# A Two-Helix Minibinder on a VWFA Domain: A Worked Example in Interface Design

The target was a VWFA domain-containing protein from Bacillota; the sequence used may be only one domain of it. VWFA domains are a widespread fold, often involved in protein–protein contacts. The binder was an 81-residue minibinder with two long helices. Every structure and every change in binding described here was predicted by a computational model, not observed in an experiment.

Target sequence: MLKQIIIISDGQSNIGPNPGDMAALALDNSIIVNTIGIIDNEEESSIFELENIAESGGGICELTNINNLSETLSRVTVKSVYSTVEEMVSQELKEILDLSIEDINPKERHKFVRLIDKIGNEIDLRCLILLDISGSMKRKIDIARKSIFELLLFLEERMGKSYIGVMVFPFKNNHCKLLCDFTQDIGILRKEIGIVETGGTTPTGFAIEEAIKIFTKDREYPIYNNIV

Starting binder sequence: TLRMMMMQLMRMYRMMMMIMRKILEFLRDIVREDEKNGGGGKRNRRILRKFRRRMRRKRRQFRREFRELQRQLRIAERREA

Structure prediction before any mutation:
């Protein structure tokens, strides 16, 4: 099961631990951190922070206006899956064959692409959306909610199981709040993502720190046989 | 916590083995095409043998780690009783 965080934000962190450090901690726990910057105005400091978070989290940073968020969200989610799978496959091939991706015979490259596509389509995914609802994002919340619904519907076309959870930040009493735990059900997602109004802080580092815990919560799992 | 760590280790192992089985099929397909074109059978058999050996090593590593967590869990449960 691949684990992703996708941070959707138009602001800069202003309280809490360094979000880049928390993204590195997520990566140490096998959680990729991607970022999407909403840029209706060009704010360079927000861009630098979001790029650093994704780099530290082993993920992708993309910038978009609010009207393209749905397409960007779907693209980032899938590109991050294929990039992660490609890295994993390339590491295995390097250790066995002493090859890098760039050394693959051009005639055989389509087979490698097909291998990555096949694994990426079949691998199970848990994607936690960290939605910034501070400041000017309040006016964009309905479009953000719709984009998240469209992401779940888009991911349903995959062979593997895909789960979306939603956490918002800030949230007055707790820095952040899990609005919807991981689900495959659009009805549950629609029901649980409501309008939430919160203060003017941007505790991105705290939100990432709490997001890591969401991936490690006890849940009902299938009964496993012993290994081997 | 320990039980959660064991469950996460199992999930990671299952994902890794699924990936490795698909890589093995990819390698078999490349070897098959190379042999149709008169390629080196000795090198090809070595590649497949080496990859299967790596799969076995990863399985053994997982078993060791899983048993260690089971041992720690038993110790923790005795302290609570």
């Amino acid at each position: 099961m691949l684990k992703q965080i996708i941070i959707i934000s138009d602001g800069q962190s202003n309280i809490g631990p360094n979000p880049g450090d928390m993204a590195a901690l997520a990566l140490d726990n096998s959680i990729i951190v991607n970022t999407i910057g909403i840029i209706d105005n060009e704010e360079e400091s927000s861009i630098f922070e979001l790029e650093n978070i994704a780099e530290s989290g082993g993920g992708i940073c993309e910038l978009t206006n609010i009207n393209n968020l749905s397409e960007t969200l779907s693209r980032v989610t899938v590109k991050s899956v294929y990039s992660t799978v490609e890295e994993m496959v390339s590491q295995e091939l390097k250790e066995i064959l002493d090859l890098s991706i760039e050394d693959i015979n051009p005639k055989e490259r389509h087979k490698f692409v097909r291998l990555i596509d096949k694994i990426g389509n079949e691998i199970d995914l848990r994607c936690l959306i960290l939605l910034d609802i501070s400041g000017s994002m309040k006016r964009k919340i309905d479009i953000a909610r719709k984009s998240i619904f469209e992401l779940l519907l888009f991911l349903e076309e995959r062979m593997g199981k895909s789960y979306i959870g939603v956490m918002v930040f800030p949230f007055k009493n707790n820095h952040c709040k899990l609005l919807c735990d991981f689900t495959q059900d659009i009805g549950i997602l629609r029901k649980e993502i409501g309008i939430v109004e919160t203060g003017g802080t941007t505790p991105t580092g705290f939100a990432i720190e709490e997001a890591i815990k969401i991936f490690t919560k006890d849940r009902e799992y299938p009964i496993y046989n012993n290994i081997v | 916590t320990l039980r959660m760590m064991m469950m996460q280790l199992m999930r990671m192992y299952r994902m890794m083995m699924m990936i490795m089985r698909k890589i093995l099929e990819f390698l078999r397909d490349i070897v098959r095409e190379d042999e149709k074109n008169g390629g080196g059978g000795k090198r090809n058999r070595r590649i497949l043998r080496k990859f299967r050996r790596r799969m076995r090593r990863k399985r053994r590593q997982f078993r060791r780690e899983f048993r260690e967590l089971q041992r720690q869990l038993r110790i923790a449960e005795r302290r609570e009783a």

The site on the target was built largely from two helices. One supplied Met88, Val89, Glu92, Leu93, Ile96 and Leu97; the other supplied Glu108, Lys111, Phe112, Leu115, Lys118, Ile119 and Glu122. Together they offered a greasy surface bordered by charged side chains. Loop residues such as Ile104, Ile123 and Asp124 lay around it, and Tyr221, Tyr224 and Ile227 formed a further patch near the end of the chain.

The binder's helix 1 ran along much of this surface. Ile19, Ile23 and Phe26 pointed into the greasy region, while Lys22 and Asp29 formed salt bridges with target residues Glu122 and Lys111. Helix 2 added Ile47, Lys50, Phe51 and Arg54 near the target's Ile96 and Leu97. In what follows, each mutant is compared with the parent sequence, meaning the best binder so far. At the outset that was the starting sequence.

## 1. M4Q

Position 4 lay near the start of the binder's helix 1, where Met4 rested against the target's Asp218. The substitution exchanged a greasy side chain for a polar, uncharged one. When M4Q was put into the binder, predicted affinity for the target held about level, and the parent sequence was kept. Gln4 made only a slight contact with the target's Arg219. The likely reason is that Met4 had contributed little at this charged edge.

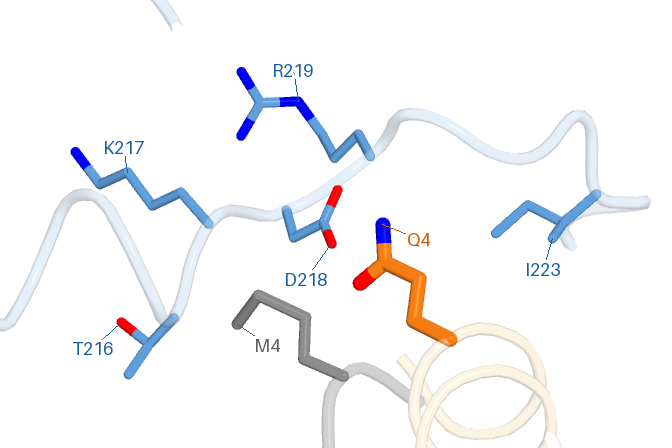
M4Q on the binder, with the old side chain in gray, the new one in orange and target residues including Asp218 and Arg219 in blue. These views use one predicted model apiece and draw its polar contacts as dashes; a bond that most other predictions lack is treated as absent in the text.

## 2. F66M

Phe66, on the binder's helix 2, lay against the target's Ile227. The substitution replaced its aromatic ring with a flexible, unbranched chain that was still hydrophobic. With F66M adopted, the target was predicted to be held about equally tightly, so the parent sequence stayed in place. Met66 kept no lasting contact with the target. The loss of the Ile227 contact without a clear penalty suggests that this contact had been worth little.

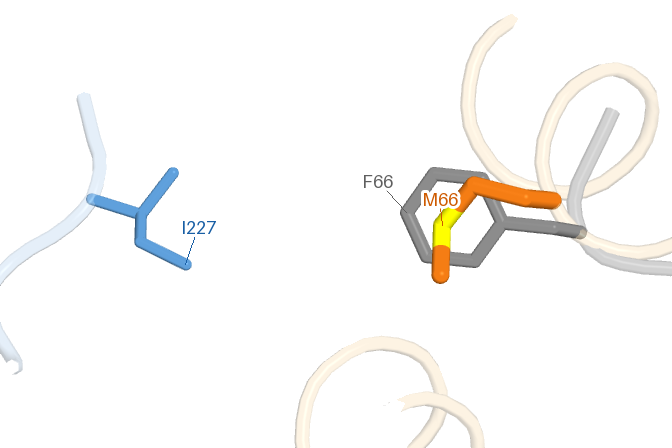
F66M on the binder, beside the target's Ile227.

## 3. K22N

Lys22 occupied the middle of the binder's helix 1. It lay against the target's Ile119 and Glu122 and formed a salt bridge with Glu122. The substitution gave up the positive charge for a shorter, neutral amide. For K22N, predicted binding to the target was higher, and this mutant became the parent sequence.

Asn22 hydrogen-bonded to the target's Lys118 and still touched Ile119. The binder also shifted in its modelled pose: Phe26 gained contact with the target's Ile104, and Glu33 came up against Glu108 despite their like charges. A neutral, compact side chain may simply suit the neighborhood of Lys118 better than another lysine, although the shift in pose prevents a firm assignment.

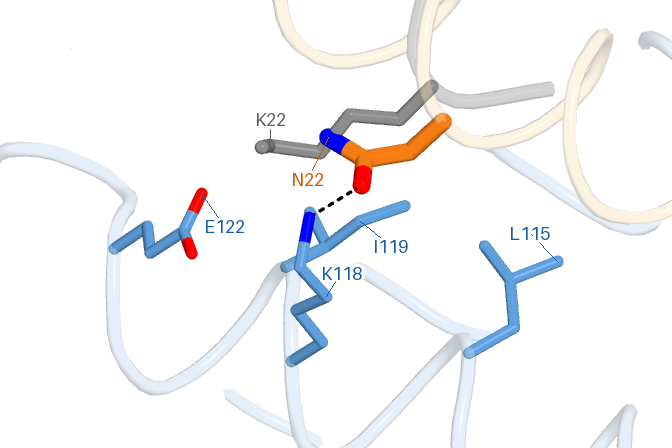
K22N on the binder, with the target's Leu115, Lys118, Ile119 and Glu122.

## 4. I23M

Ile23 sat beside the new Asn22 on helix 1, in contact with the target's Val89 and Glu92. The substitution kept the side chain hydrophobic but made it longer and unbranched. I23M had essentially no predicted effect on binding, and the parent sequence was retained. Met23 kept both contacts and added Leu93, while a shift in pose brought the binder's Met4 against Thr216. Met probably served because it was greasy and flexible enough to fit the same space.

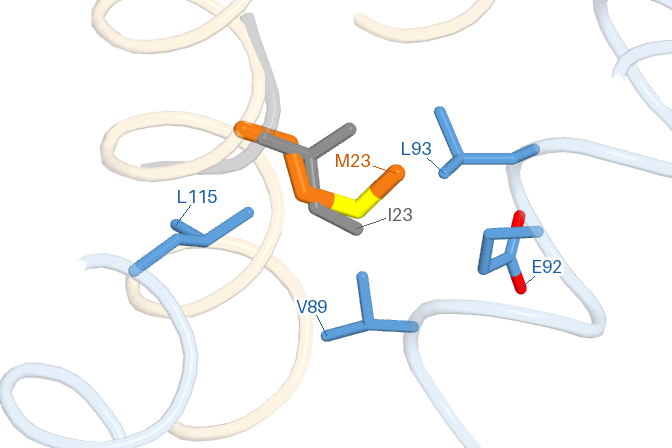
I23M on the binder, facing the target's Val89, Glu92, Leu93 and Leu115.

## 5. R79A

Arg79 lay near the far end of the binder's helix 2 and had no lasting contact with the target. The substitution removed its long, charged side chain. When R79A was put into the binder, predicted affinity for the target held about level, and the parent sequence did not change. Ala79 made no lasting contact either, though the modelled pose moved somewhat. A position so far from the target would be expected to have little direct influence.

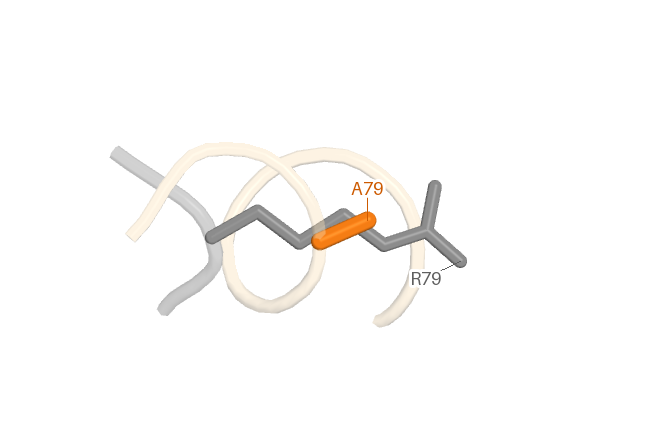
R79A on the binder's helix 2, with no target residue close enough to be drawn.

## 6. I23Y

This mutant returned to position 23, where the parent's Ile23 touched the target's Val89 and Glu92. The substitution introduced a much larger aromatic side chain ending in a hydroxyl group. With I23Y adopted, the target was predicted to be held far more weakly, and the parent sequence was kept. The model could not place the mutant reliably against the target, so no new contacts can be described for Tyr23. The ring was probably too bulky for a space that had accepted both Ile and the flexible Met.

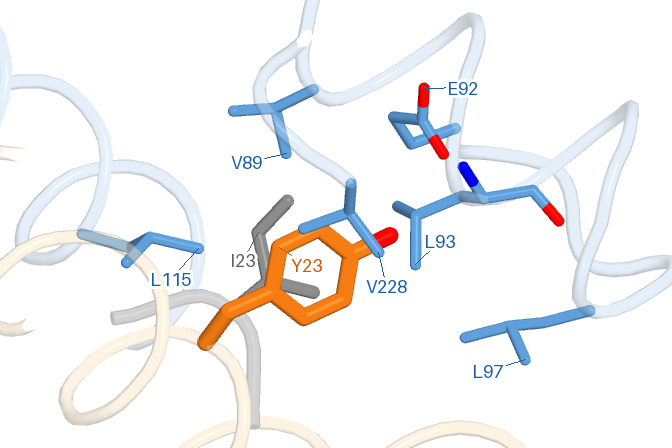
I23Y on the binder, with the target's Val89, Glu92, Leu93, Leu97, Leu115 and Val228.

## 7. F26L

Phe26, one turn further along helix 1, touched the target's Ile104, Lys111, Phe112 and Leu115. The substitution kept a hydrophobic side chain but removed the aromatic ring. For F26L, predicted binding to the target was lower, and the parent sequence remained. Leu26 held on to Lys111 and Phe112 but lost Ile104 and Leu115. Elsewhere, Asn22 gained Leu115 and Phe62 gained Ile227, while Glu33 left Glu108. The smaller side chain probably filled this greasy part of the site less well.

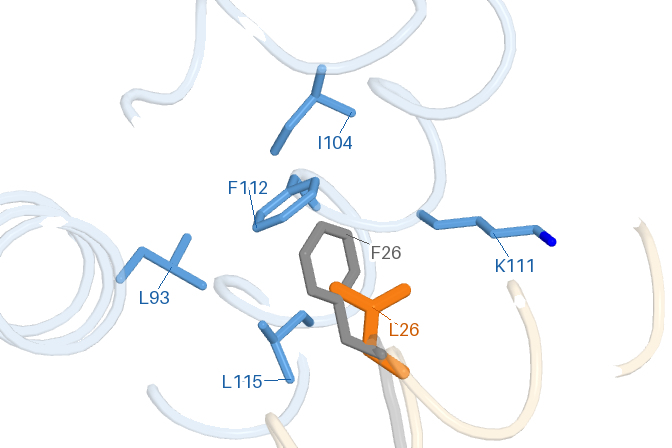
F26L on the binder, with the target's Leu93, Ile104, Lys111, Phe112 and Leu115.

## 8. M15T

Met15, on helix 1, lay against the target's Met1 and Ile123. The substitution brought in a shorter side chain with a hydroxyl group. M15T had essentially no predicted effect on binding, and the parent sequence was carried on. Thr15 stayed against Ile123 and hydrogen-bonded to the backbone of Met1. The pose shifted, and Lys50 gained contact with Ile96. The new polar contact may have offset the loss of hydrophobic surface.

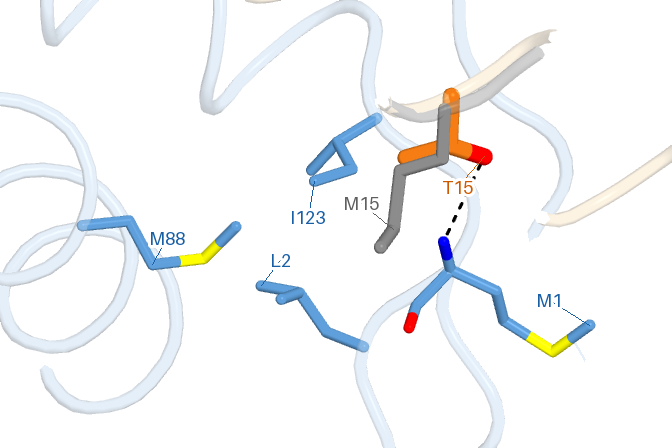
M15T on the binder, with the target's Met1, Leu2, Met88 and Ile123.

## 9. E33D

Glu33, near the end of helix 1, lay against the target's Glu108, a residue of the same charge. The substitution kept the negative charge on a side chain shorter by one carbon. When E33D was put into the binder, predicted affinity for the target held about level, and the parent sequence stood. Asp33 remained near Glu108 but formed a salt bridge with the target's Lys111. That attraction may have been offset by the repulsion that persisted.

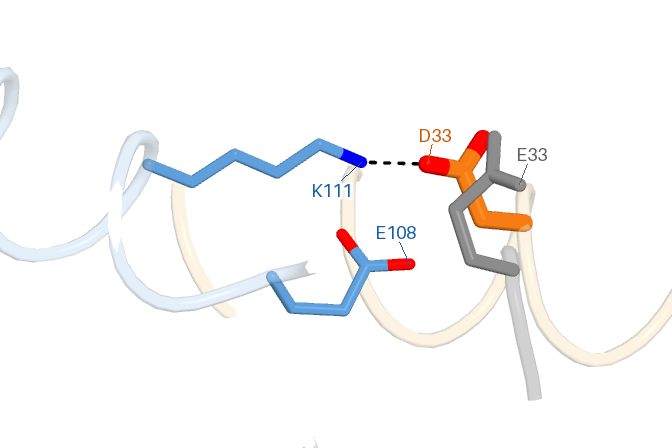
E33D on the binder, between the target's Glu108 and Lys111.

## 10. R54K

Arg54, on helix 2, formed a salt bridge with the target's Glu92 and lay against Ile96. The substitution exchanged one long, positively charged side chain for another. With R54K adopted, the target was predicted to be held about equally tightly, and the parent sequence was unchanged. Lys54 kept both contacts and added a salt bridge with Glu95. In a shifted pose, Phe26 lost Ile104, and Arg11 moved away from like-charged Arg126. Preserving the positive charge beside these glutamates probably mattered more than which residue carried it.

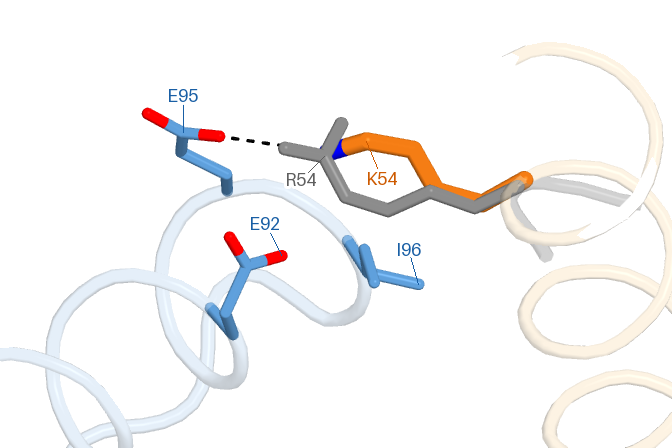
R54K on the binder, with the target's Glu92, Glu95 and Ile96.

## 11. I47V

Ile47, on helix 2, rested against the target's Leu97. The substitution trimmed one carbon from a branched hydrophobic side chain. For I47V, predicted binding to the target was steady, near enough, and the parent sequence was kept. Val47 still touched Leu97, while Phe26 lost its contact with Ile104. The change in size was probably too small to matter much here.

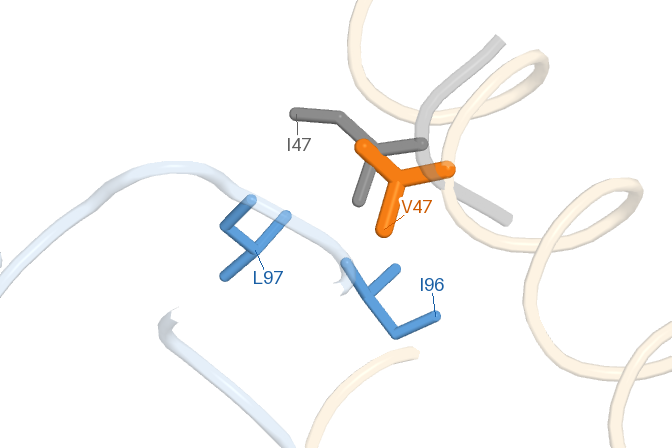
I47V on the binder, with the target's Ile96 and Leu97.

## 12. T1Y

Thr1 lay in the loop before helix 1 and only grazed the target's Asp218. The substitution placed a large aromatic side chain at this exposed end. T1Y weakened predicted binding, and the parent sequence was retained. Tyr1 made no lasting contact with the target, and Phe26 lost Ile104. That second loss cannot account for the result, because R54K and I47V showed it too without a clear penalty. The contacts leave the decline unexplained.

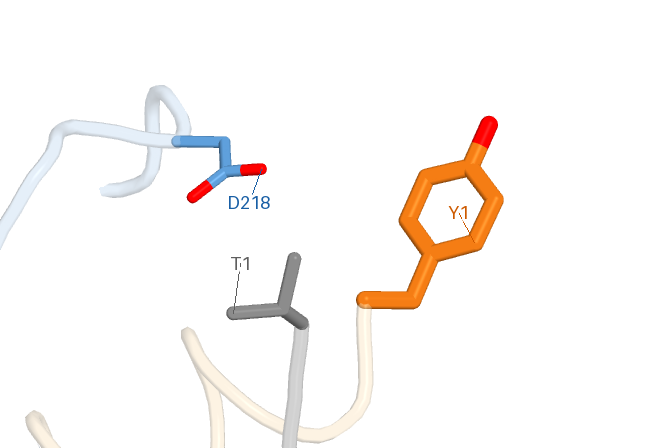
T1Y at the start of the binder, near the target's Asp218.

## 13. F26Y

At position 26, the parent's Phe26 touched the target's Ile104, Lys111, Phe112 and Leu115. The substitution kept the aromatic ring and added a hydroxyl group. When F26Y was put into the binder, predicted affinity for the target held about level, and the parent sequence went forward. Tyr26 kept Lys111, Phe112 and Leu115, exchanging Ile104 for Leu93. The pose shifted, with Lys50 gaining Ile96 and Glu33 losing Glu108. Set beside the weaker F26L, this result suggests that the ring was the valuable feature.

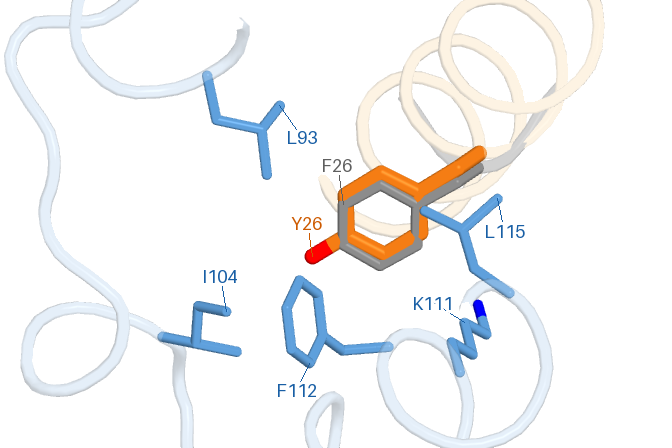
F26Y on the binder, with the target's Leu93, Ile104, Lys111, Phe112 and Leu115.

## 14. M4F

In the parent sequence, Met4 now made only a faint contact with the target's Asp218. The substitution put an aromatic ring in its place. With M4F adopted, the target was predicted to be held about equally tightly, and the parent sequence stayed as it was. Phe4 lay against Thr216, Lys217 and Asp218, a clear increase in contact. These polar and charged neighbors probably offered little reward to a greasy ring.

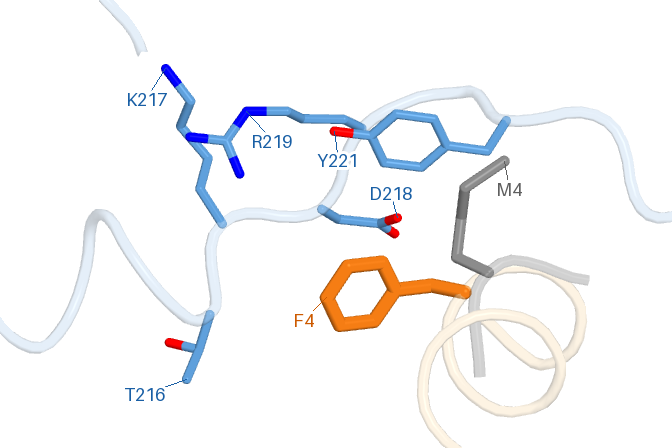
M4F on the binder, with the target's Thr216, Lys217, Asp218, Arg219 and Tyr221.

## 15. I19Y

Ile19, one turn before Ile23 on helix 1, lay against the target's Met88 and Ile119. The substitution introduced a larger aromatic side chain with a polar tip. For I19Y, predicted binding to the target was higher, and this mutant became the parent sequence, now carrying both Asn22 and Tyr19.

Tyr19 kept Met88 and Ile119, added Val89, and hydrogen-bonded to the backbone of Met88. The pose shifted as well. Arg11 left like-charged Arg126 for a salt bridge with Asp124 and contact with Lys161; Met15 exchanged Met1 for Asp124, and Ile23 lost Glu92. Tyrosine's combination of greasy surface and a polar group probably suited this spot, though the rearrangement around Arg11 may also have contributed.

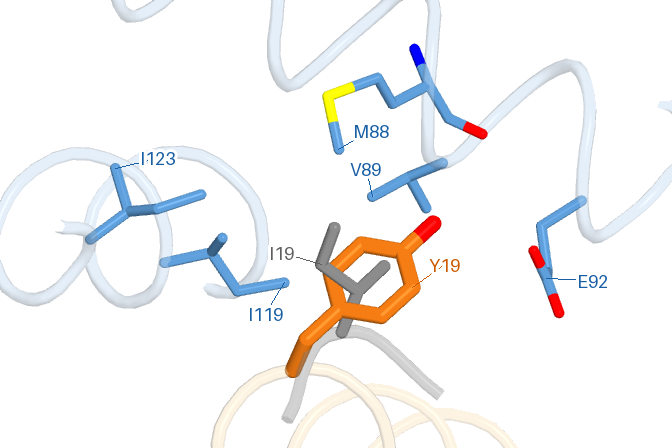
I19Y on the binder, with the target's Met88, Val89, Glu92, Ile119 and Ile123.

## 16. I23W

With Tyr19 in place, Ile23 touched the target's Val89 and Leu115. The substitution installed the largest of the natural side chains. I23W weakened predicted binding, and the parent sequence was kept. Trp23 retained both contacts and added Glu92 and Leu93. Salt bridges also appeared from Glu25 to Lys118 and from Arg54 to Glu95, and Asp29 touched Lys111. Against these gains, Tyr19 lost Val89 and Phe26 lost Ile104. As with Tyr at this position, bulk is the likely problem: more contacts did not mean a better fit.

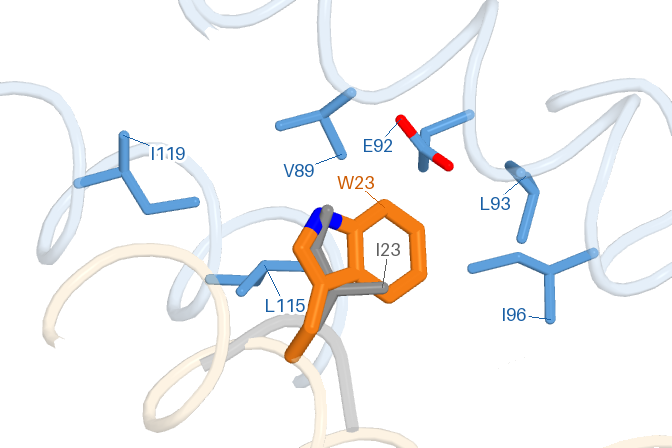
I23W on the binder, with the target's Val89, Glu92, Leu93, Ile96, Leu115 and Ile119.

## 17. I30M

Ile30, further along helix 1, lay against the target's Glu108. The substitution replaced a branched hydrophobic side chain with a longer, more flexible one. When I30M was put into the binder, predicted affinity for the target held about level, and the parent sequence was preserved. Met30 left Glu108 and rested against Leu99 instead. One modest contact had probably been traded for another.

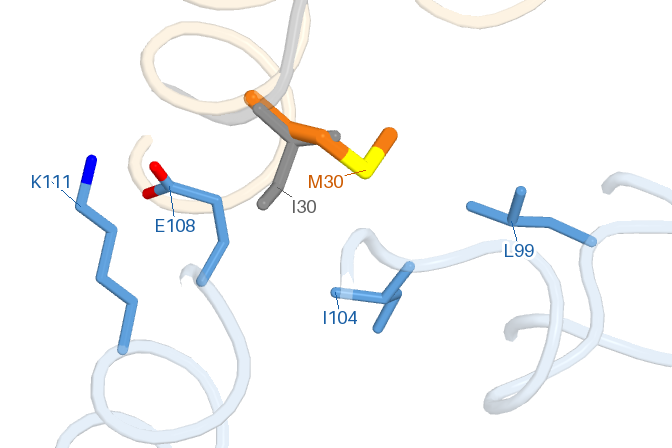
I30M on the binder, with the target's Leu99, Ile104, Glu108 and Lys111.

## 18. F66M

This substitution was made again, now in the parent carrying Tyr19 and Asn22, where Phe66 had no lasting contact with the target. With F66M adopted, the target was predicted to be held about equally tightly, and the parent sequence was left unchanged. Met66 made no lasting contact either, while Tyr19 exchanged Met88 for Val228. With neither side chain engaged, position 66 probably had little direct say in binding.

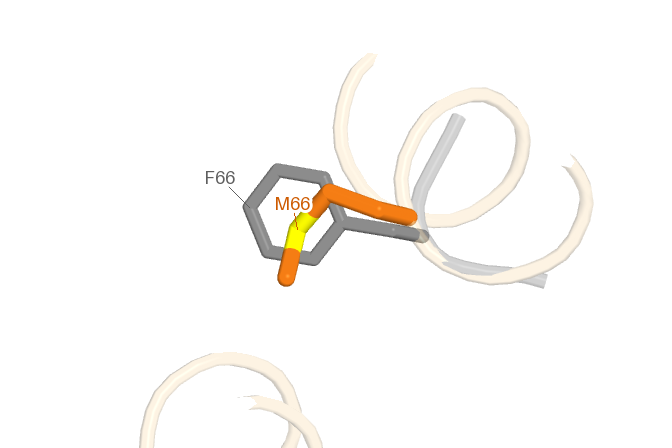
F66M on the binder's helix 2, with no target residue close enough to be drawn.

## The best sequence

The best binder overall was the I19Y mutant, which differed from the starting sequence by two substitutions, K22N and I19Y. Its binding was predicted to be better than that of the start, and its interface was modelled with confidence.

Final binder sequence: TLRMMMMQLMRMYRMMMMYMRNILEFLRDIVREDEKNGGGGKRNRRILRKFRRRMRRKRRQFRREFRELQRQLRIAERREA

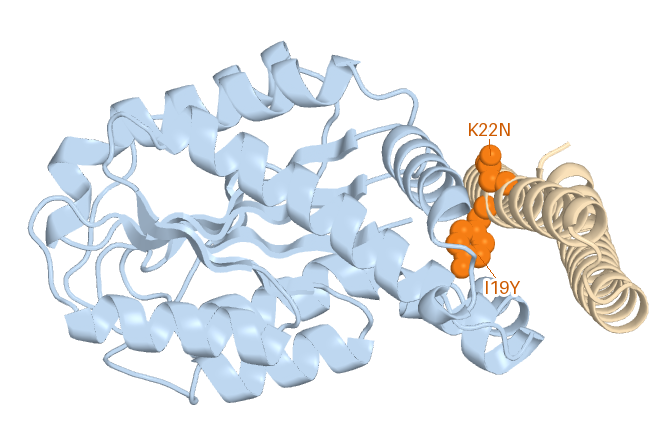
The whole final complex, with the target in pale blue, the binder in pale orange and the side chains that differ from the start, Tyr19 and Asn22, as orange spheres.

## What this target wants from a binder

The predictions favor a binder whose helix 1 carries the main load, through positions 19, 22, 23 and 26. At 19, they favor tyrosine over isoleucine, beside the target's Met88, Val89 and Ile119. At 22, they favor a compact, neutral asparagine near Lys118 over lysine, even at the cost of a salt bridge with Glu122. Both gains came with shifts in pose, so neither can be credited entirely to the new side chain's own contacts.

Position 23 calls for a hydrophobic side chain of moderate size. Ile and Met were predicted to serve about equally well, whereas Trp was worse and Tyr far worse, though these two were tested in different parents. Position 26 calls for an aromatic ring against Lys111, Phe112 and Leu115: Phe and Tyr were comparable, and Leu was weaker.

Supporting positions were more forgiving. Position 54 accepted either Arg or Lys beside Glu92, so a positive charge is a sensible choice there, although no uncharged residue was tried. Position 47 accepted Ile or Val against Leu97, position 30 accepted Ile or Met, position 15 accepted Met or Thr, and position 33 accepted Glu or Asp.

Positions 4, 66 and 79 offered little leverage with the substitutions tried. The predictions advise against large aromatics at 23, loss of the ring at 26, and tyrosine at position 1, the last for reasons the contacts do not reveal. They also caution against counting contacts as a goal: Phe4 and Trp23 both touched more of the target, and neither was predicted to improve binding.